User: The target is Immunity protein 21 of polymorphic toxin system.

Target sequence: MVRYSESGVVEWVQSGGGPLIAVPETVLLFWTGADGEENASDYDRACEIDGYLGLLPVGDSAALVLGDQPASTAFLPEHGAFVRLWAAESEDEVLAGVDTAITSAEWLHEVRWEVPGTVLLFDSAWPGKDTDRTDCLRVELEPGRYAVRAANVQPGPETWLGLVQLRRLP

Starting minibinder: MSEAQEILRELSQSFIYSSLPPEQKEFYRRVVKAFVRNPEGLLESLREIYEEYREFLLEEQKEQVEKAIERLERLR

This is the structural model for those sequences.
């Protein structure tokens, strides 16, 4: 089921085991997920991303892979950031810690991503044509070039988050 | 999300992928691919893949896989 990212509403995307991927809507149907020859699928390409972030060519655009491990992930429009849940006691604890986490983060990776507009966040094992059959979030983004950076933060003793911040470039 | 997909999600989230040996990573990757290709056949696929890979898994991982198999069997 495809859900829409809206200000003031937090929707989490669950992974079924594969890395989550943000694919531009305009090239969604080019993403074939786990379909195709063994060890040569689009999903295999996503799994080969080393570290927290990677870009994969998809059609005439690129998709952003949220690497390392599968984690429930939400998009927070007011921060321009994905929040990846490594560990937490509650959603309220996560949301209360996000502002501080962002300002205190030690950013580890940065990539440049040309975004044509809206992207869909879902488990990379699924083909783009099948996003209505899996957990999926539609994220509206202004077209442009983005600096995308990742960090791991621990805003509390039992709260461990991954951050992926998108900052649109002039 | 189907109950089988939820069982798979819980199984895959019990481990930190970045620290896994290559054979263990390949086990989970193959299980996920099998599910997406044929969701209704997950139980049979998981049994076959587990038989192939179980010598590479830790006892804790084996327990978690066997629990997942039992849960899938109850869905039949």
């Amino acid at each position: 089921m495809v859900r829409y990212s809206e200000s003031g509403v937090v929707e989490w995307v669950q992974s079924g085991g594969g890395p989550l991927i943000a694919v531009p809507e305009t090239v969604l149907l080019f993403w074939t997920g786990a379909d195709g020859e063994e060890n040569a699928s689009d999903y295999d390409r996503a799994c080969e991303i080393d570290g927290y972030l990677g870009l994969l060519p998809v059609g005439d655009s690129a998709a952003l892979v949220l690497g390392d491990q599968p984690a429930s992930t939400a998009f927070l429009p007011e921060h321009g950031a994905f929040v990846r849940l490594w560990a937490a006691e509650s959603e309220d604890e996560v949301l209360a810690g996000v502002d501080t986490a962002i300002t205190s983060a030690e950013w580890l990776h940065e990539v440049r991503w040309e975004v044509p507009g809206t992207v869909l966040l879902f488990d990379s094992a699924w083909p783009g044509k099948d996003t209505d059959r899996t957990d999926c979030l539609r994220v509206e983004l202004e077209p442009g070039r983005y600096a995308v950076r990742a960090a791991n933060v621990q805003p509390g003793p039992e709260t461990w988050l991954g951050l992926v911040q998108l900052r649109r470039l002039p | 999300m189907s109950e089988a997909q939820e069982i798979l999600r819980e199984l895959s989230q019990s481990f930190i992928y970045s620290s896994l040996p290559p054979e263990q990573k390949e086990f989970y990757r193959r299980v996920v691919k099998a599910f997406v290709r044929n969701p209704e056949g997950l139980l049979e696929s998981l049994r076959e893949i587990y038989e192939e890979y179980r010598e590479f898994l830790l006892e804790e991982q084996k327990e978690q896989v066997e629990k997942a198999i039992e849960r899938l069997e109850r869905l039949r």

Every structure and binding effect discussed here is a computational prediction, not a measurement.

True or false: the binder mutation K33N weakens binding.

Model: True, predicted binding becomes far weaker. K33, in the binder's second helix, lies against target A34 and Y43 and forms a salt bridge with D44. With asparagine, the binder has no reliable placement, probably because this short, neutral side chain cannot replace the charge pair. The starting sequence remains the working design.

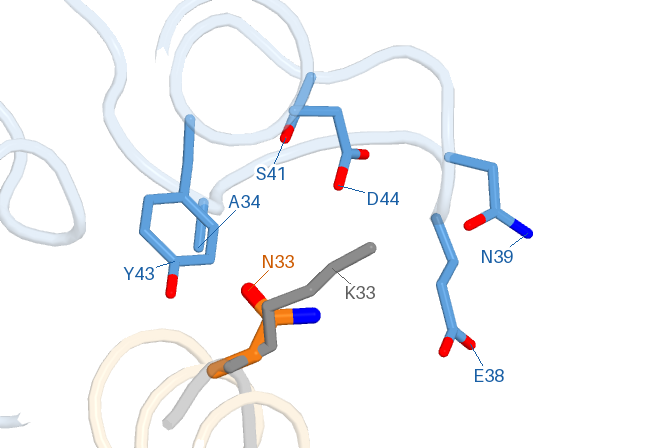
K33N near target A34, Y43 and D44, with the old side chain gray, the new one orange and target residues blue. Each close-up shows one of several predicted models, with close polar atoms joined by dashes; the description keeps to bonds found in a majority of the models.

User: Determine whether binding rises after Q5L/Y28K.

Model: Yes, it is predicted to rise. In the first helix, position 5 trades faint contact with target W126 and T134 for faint contact with G16. In the second, Y28 has no steady partner, whereas K28 hydrogen-bonds to the target's G17 backbone. Binder L8 and S12 also engage target G16, while binder M1, S18 and R37 each lose a contact. Glycines leave their backbone accessible, which may suit lysine, but neither mutation can be credited alone. Both enter the working design.

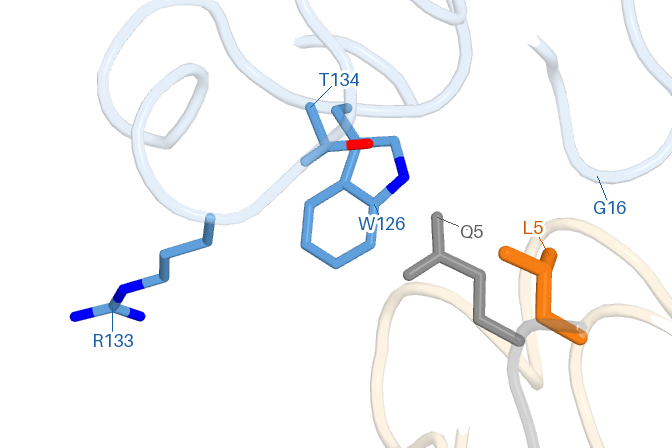
Q5L with target G16, W126 and T134.

User: If the working design acquires Q13R, which way would binding move?

Model: Probably nowhere; the prediction stays about flat. Q13, in the first helix, only grazes target P70, and arginine finds no lasting partner, so little is lost or gained. The working design keeps Q13.

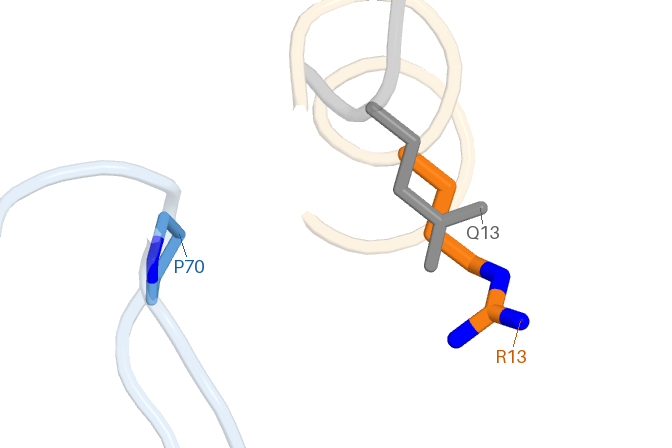
Q13R with target P70.

User: True or false: R29L makes this a weaker binder.

Model: True, it is predicted to be much weaker. From the second helix, R29 rests against target Y43 and C47, hydrogen-bonds to the C47 backbone and pairs with E48. Leucine leaves the binder without a dependable docking position, plausibly because it lacks both reach and a polar tip. R29 stays.

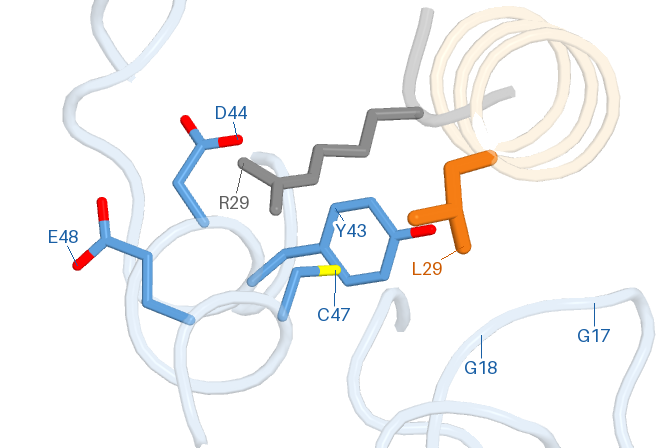
R29L with target Y43, C47 and E48.

User: Does binding rise after R37I?

Model: No, computed binding stays roughly level. R37, in the second helix, hydrogen-bonds to the backbone of target A34, which isoleucine merely brushes. That bond appears dispensable in this design, but the mutation offers no advantage and is not kept.

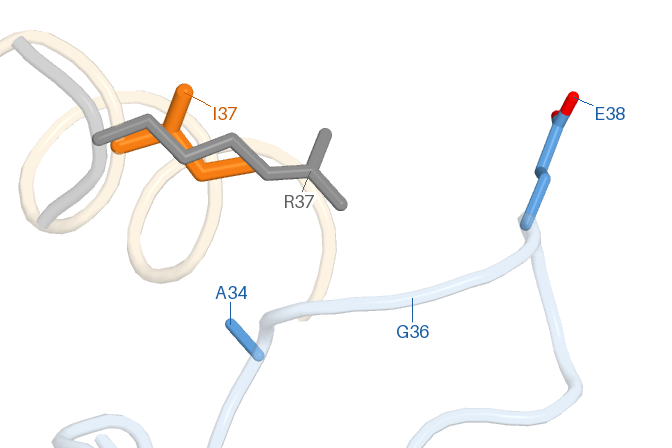
R37I with target A34, G36 and E38.

User: Suppose the working design acquires R29Y. Where would binding go?

Model: Upward, the prediction says. Tyrosine gives up the salt bridge to target E48, but lies against G18, P19 and C47 and makes a backbone hydrogen bond with Y43. The binder shifts: its L5 reaches target W126, and its Y17 and L20 engage target Q69, while its S12 and K28 lose their hydrogen bonds. A flat ring may fit well over the glycine and proline surface. R29Y is carried forward.

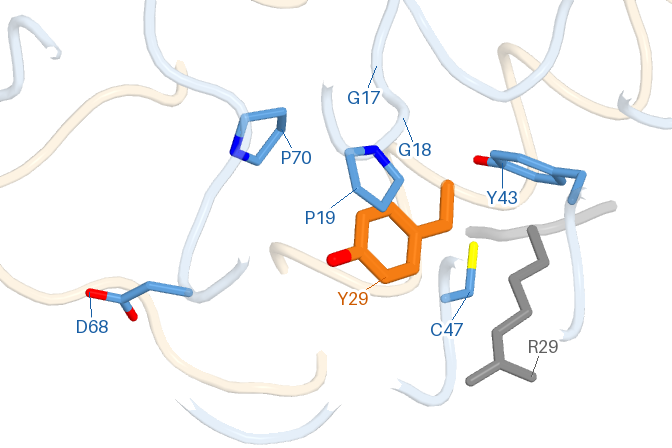
R29Y with target G18, P19, Y43 and C47.

User: True or false: V32I weakens binding.

Model: True, modelled binding drops sharply. V32, in the second helix, nestles against target G16, G17 and A125. Isoleucine keeps the glycines but loses A125. The site may be too tight for an extra methyl group, though this small contact change hardly explains so large a drop. V32 stays.

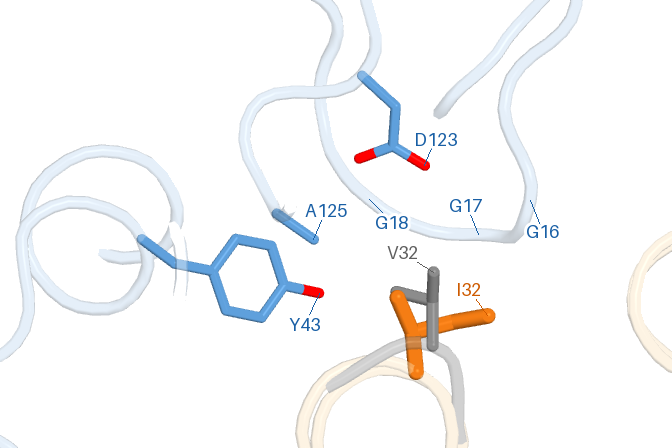
V32I with target G16, G17 and A125.

User: Determine whether Y29M raises binding.

Model: No, predicted binding falls steeply. Methionine touches target Y43, D44 and C47, but lacks tyrosine's contacts with G18 and P19 and its hydrogen bond. The binder moves, gaining contacts through its S12, I16 and Y17 but losing those with target W126 at L5 and target W86 at I16. As with leucine, hydrophobicity alone seems insufficient here. The working design keeps Y29.

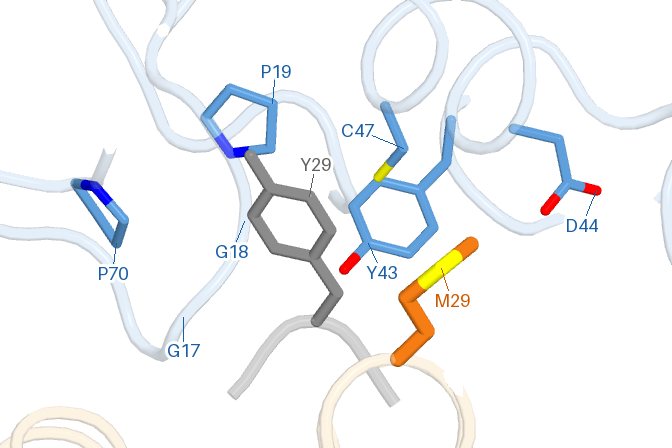
Y29M with target G18, P19, Y43, D44 and C47.

User: Which direction would binding take with I16L?

Model: Far downward, by the prediction. I16, in the binder's loop after the first helix, sits against target A71 and W86. Leucine meets target P70 instead, and the backbone hydrogen bond between binder Y17 and target Q69 disappears. The two side chains are the same size, so the position of the branch probably matters. I16 is retained.

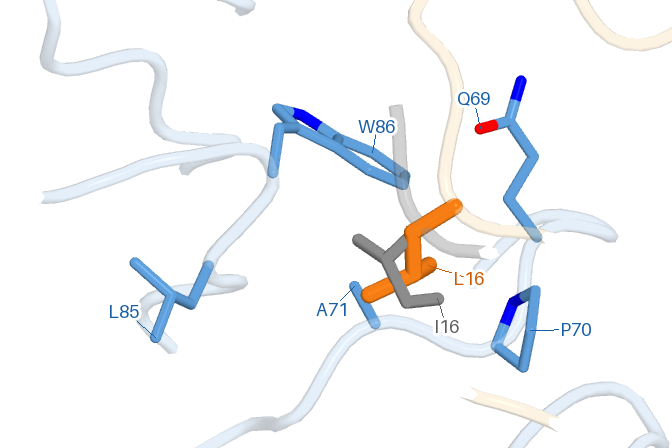
I16L with target Q69, P70, A71 and W86.

User: True or false: R9Q makes the design a weaker binder.

Model: True, it is expected to be far weaker. R9, in the first helix, forms a salt bridge with target D135. Glutamine instead touches target Q14, S15 and A71 and hydrogen-bonds to S72 and the S15 backbone. The binder shifts, and its L5, I16 and Y17 lose their respective contacts with target W126, W86 and Q69. Although L5 finds other partners, the new arrangement apparently costs more than it provides. The mutation is dropped.

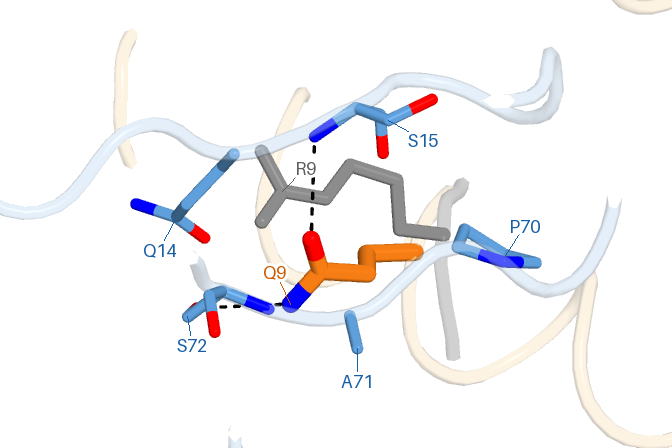
R9Q with target Q14, S15, A71 and S72, the old binder laid onto the new pose.

User: Determine whether binding rises after K33L.

Model: No, it falls a long way in the prediction. Lysine lies along target Y43 and pairs with D44; with leucine, no convincing complex emerges. Since a polar and a hydrophobic replacement both fare badly, the site likely needs lysine's length and positive charge. K33 stays.

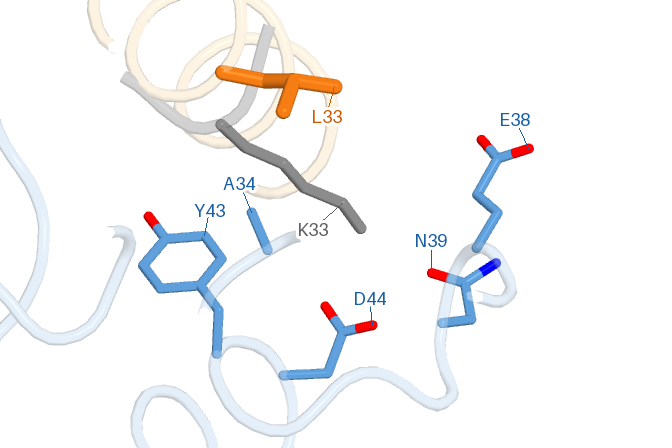
K33L with target E38, Y43 and D44.

User: If the working design takes on S19N, how would binding move?

Model: Upward, as modelled. S19, in the binder's loop, skims target Q69, while asparagine has no steady target contact, and binder L20 also lets go of Q69. These contacts do not explain the gain. S19N joins the working design.

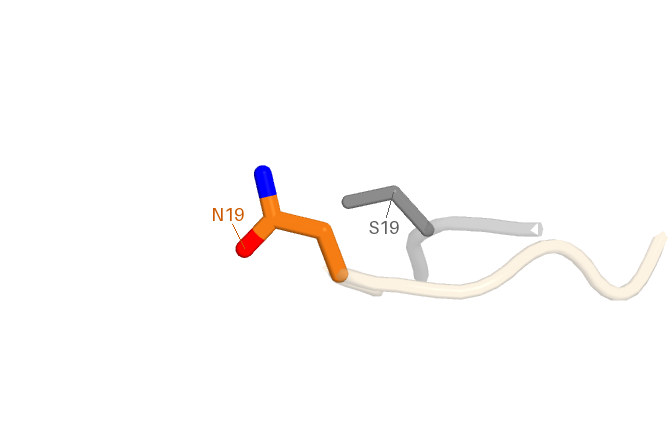
S19N, with no target residue close enough to draw.

User: True or false: Q13R weakens the current working design.

Model: True, predicted binding weakens. Q13 now lightly touches target Q14 and S72. Arginine hydrogen-bonds to Q14, and binder L20 regains target Q69, but binder L5 and V32 both lose target W126. That lost packing may outweigh the new bond, which would explain why a mutation that is neutral in the earlier design hurts here. Q13 stays.

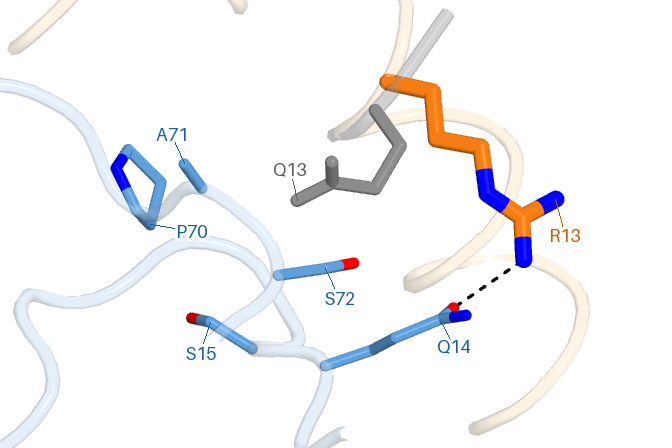
Q13R with target Q14, P70 and S72.

User: Does R9L make binding rise?

Model: Yes, computed binding rises. Leucine gives up arginine's salt bridge with target D135 but stays against Q14. Binder L8 and S12 now settle against target G16, and S12 hydrogen-bonds to the target's S15 backbone. Glutamine also removes the charge, with the opposite result, so the benefit may come from a nonpolar side chain helping the first helix sit against this loop. R9L is kept.

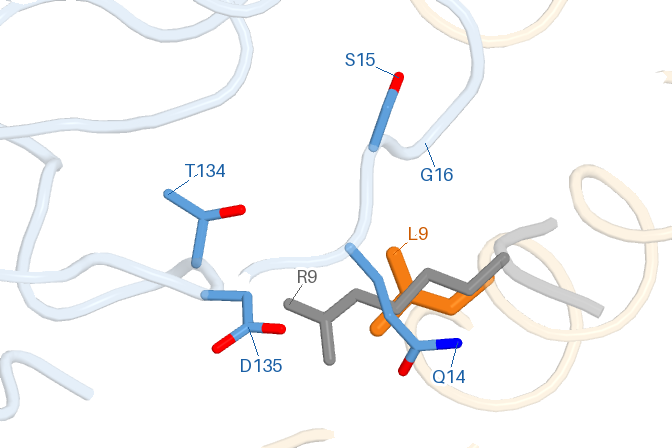
R9L with target Q14, S15, G16 and D135.

User: Were this design to acquire K33N, which way would binding move?

Model: Sharply downward, according to the prediction. K33 now bridges to both target E38 and D44 while resting on Y43, and asparagine again leaves the binder without a trustworthy placement. Gains elsewhere apparently cannot make up for this anchor, so K33 stays.

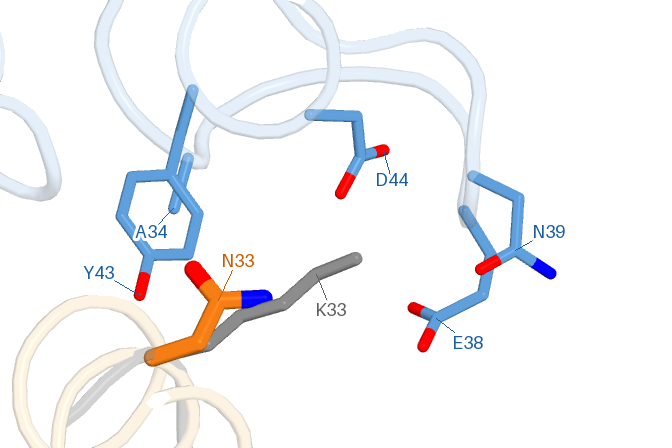
K33N with target E38, Y43 and D44, the variant laid onto the earlier design's pose.

User: Which design is best overall, and what does this target want from a binder?

Model: The best carries Q5L/R9L/S19N/Y28K/R29Y. It is predicted to bind far better than the start, with a confidently modelled interface.

Final sequence: MSEALEILLELSQSFIYSNLPPEQKEFKYRVVKAFVRNPEGLLESLREIYEEYREFLLEEQKEQVEKAIERLERLR

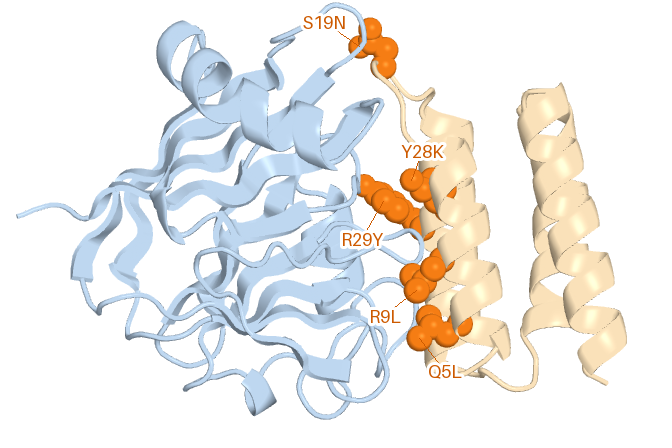
The whole final complex, with the target pale blue, the binder pale orange and side chains that differ from the start as orange spheres.

The predictions favor an interface anchored by the binder's second helix: lysine at 33 to meet target E38 and D44, tyrosine at 29 to cover target G18, P19 and C47, and a compact valine at 32 against target G16, G17 and A125. Binder L5, V32, F35 and V36 supply hydrophobic contact with target W126.

In the first helix, they favor leucine at 9 beside target Q14, with binder L8 and S12 against target G16. In the binder's loop, they favor isoleucine at 16 against target A71 and, for unclear reasons, asparagine at 19.

They argue against shorter, neutral residues at binder position 33, leucine or methionine at 29, glutamine at 9 and arginine at 13. Even the conservative V32I and I16L are predicted to be very costly, so those positions appear to need a particular shape as well as a nonpolar side chain.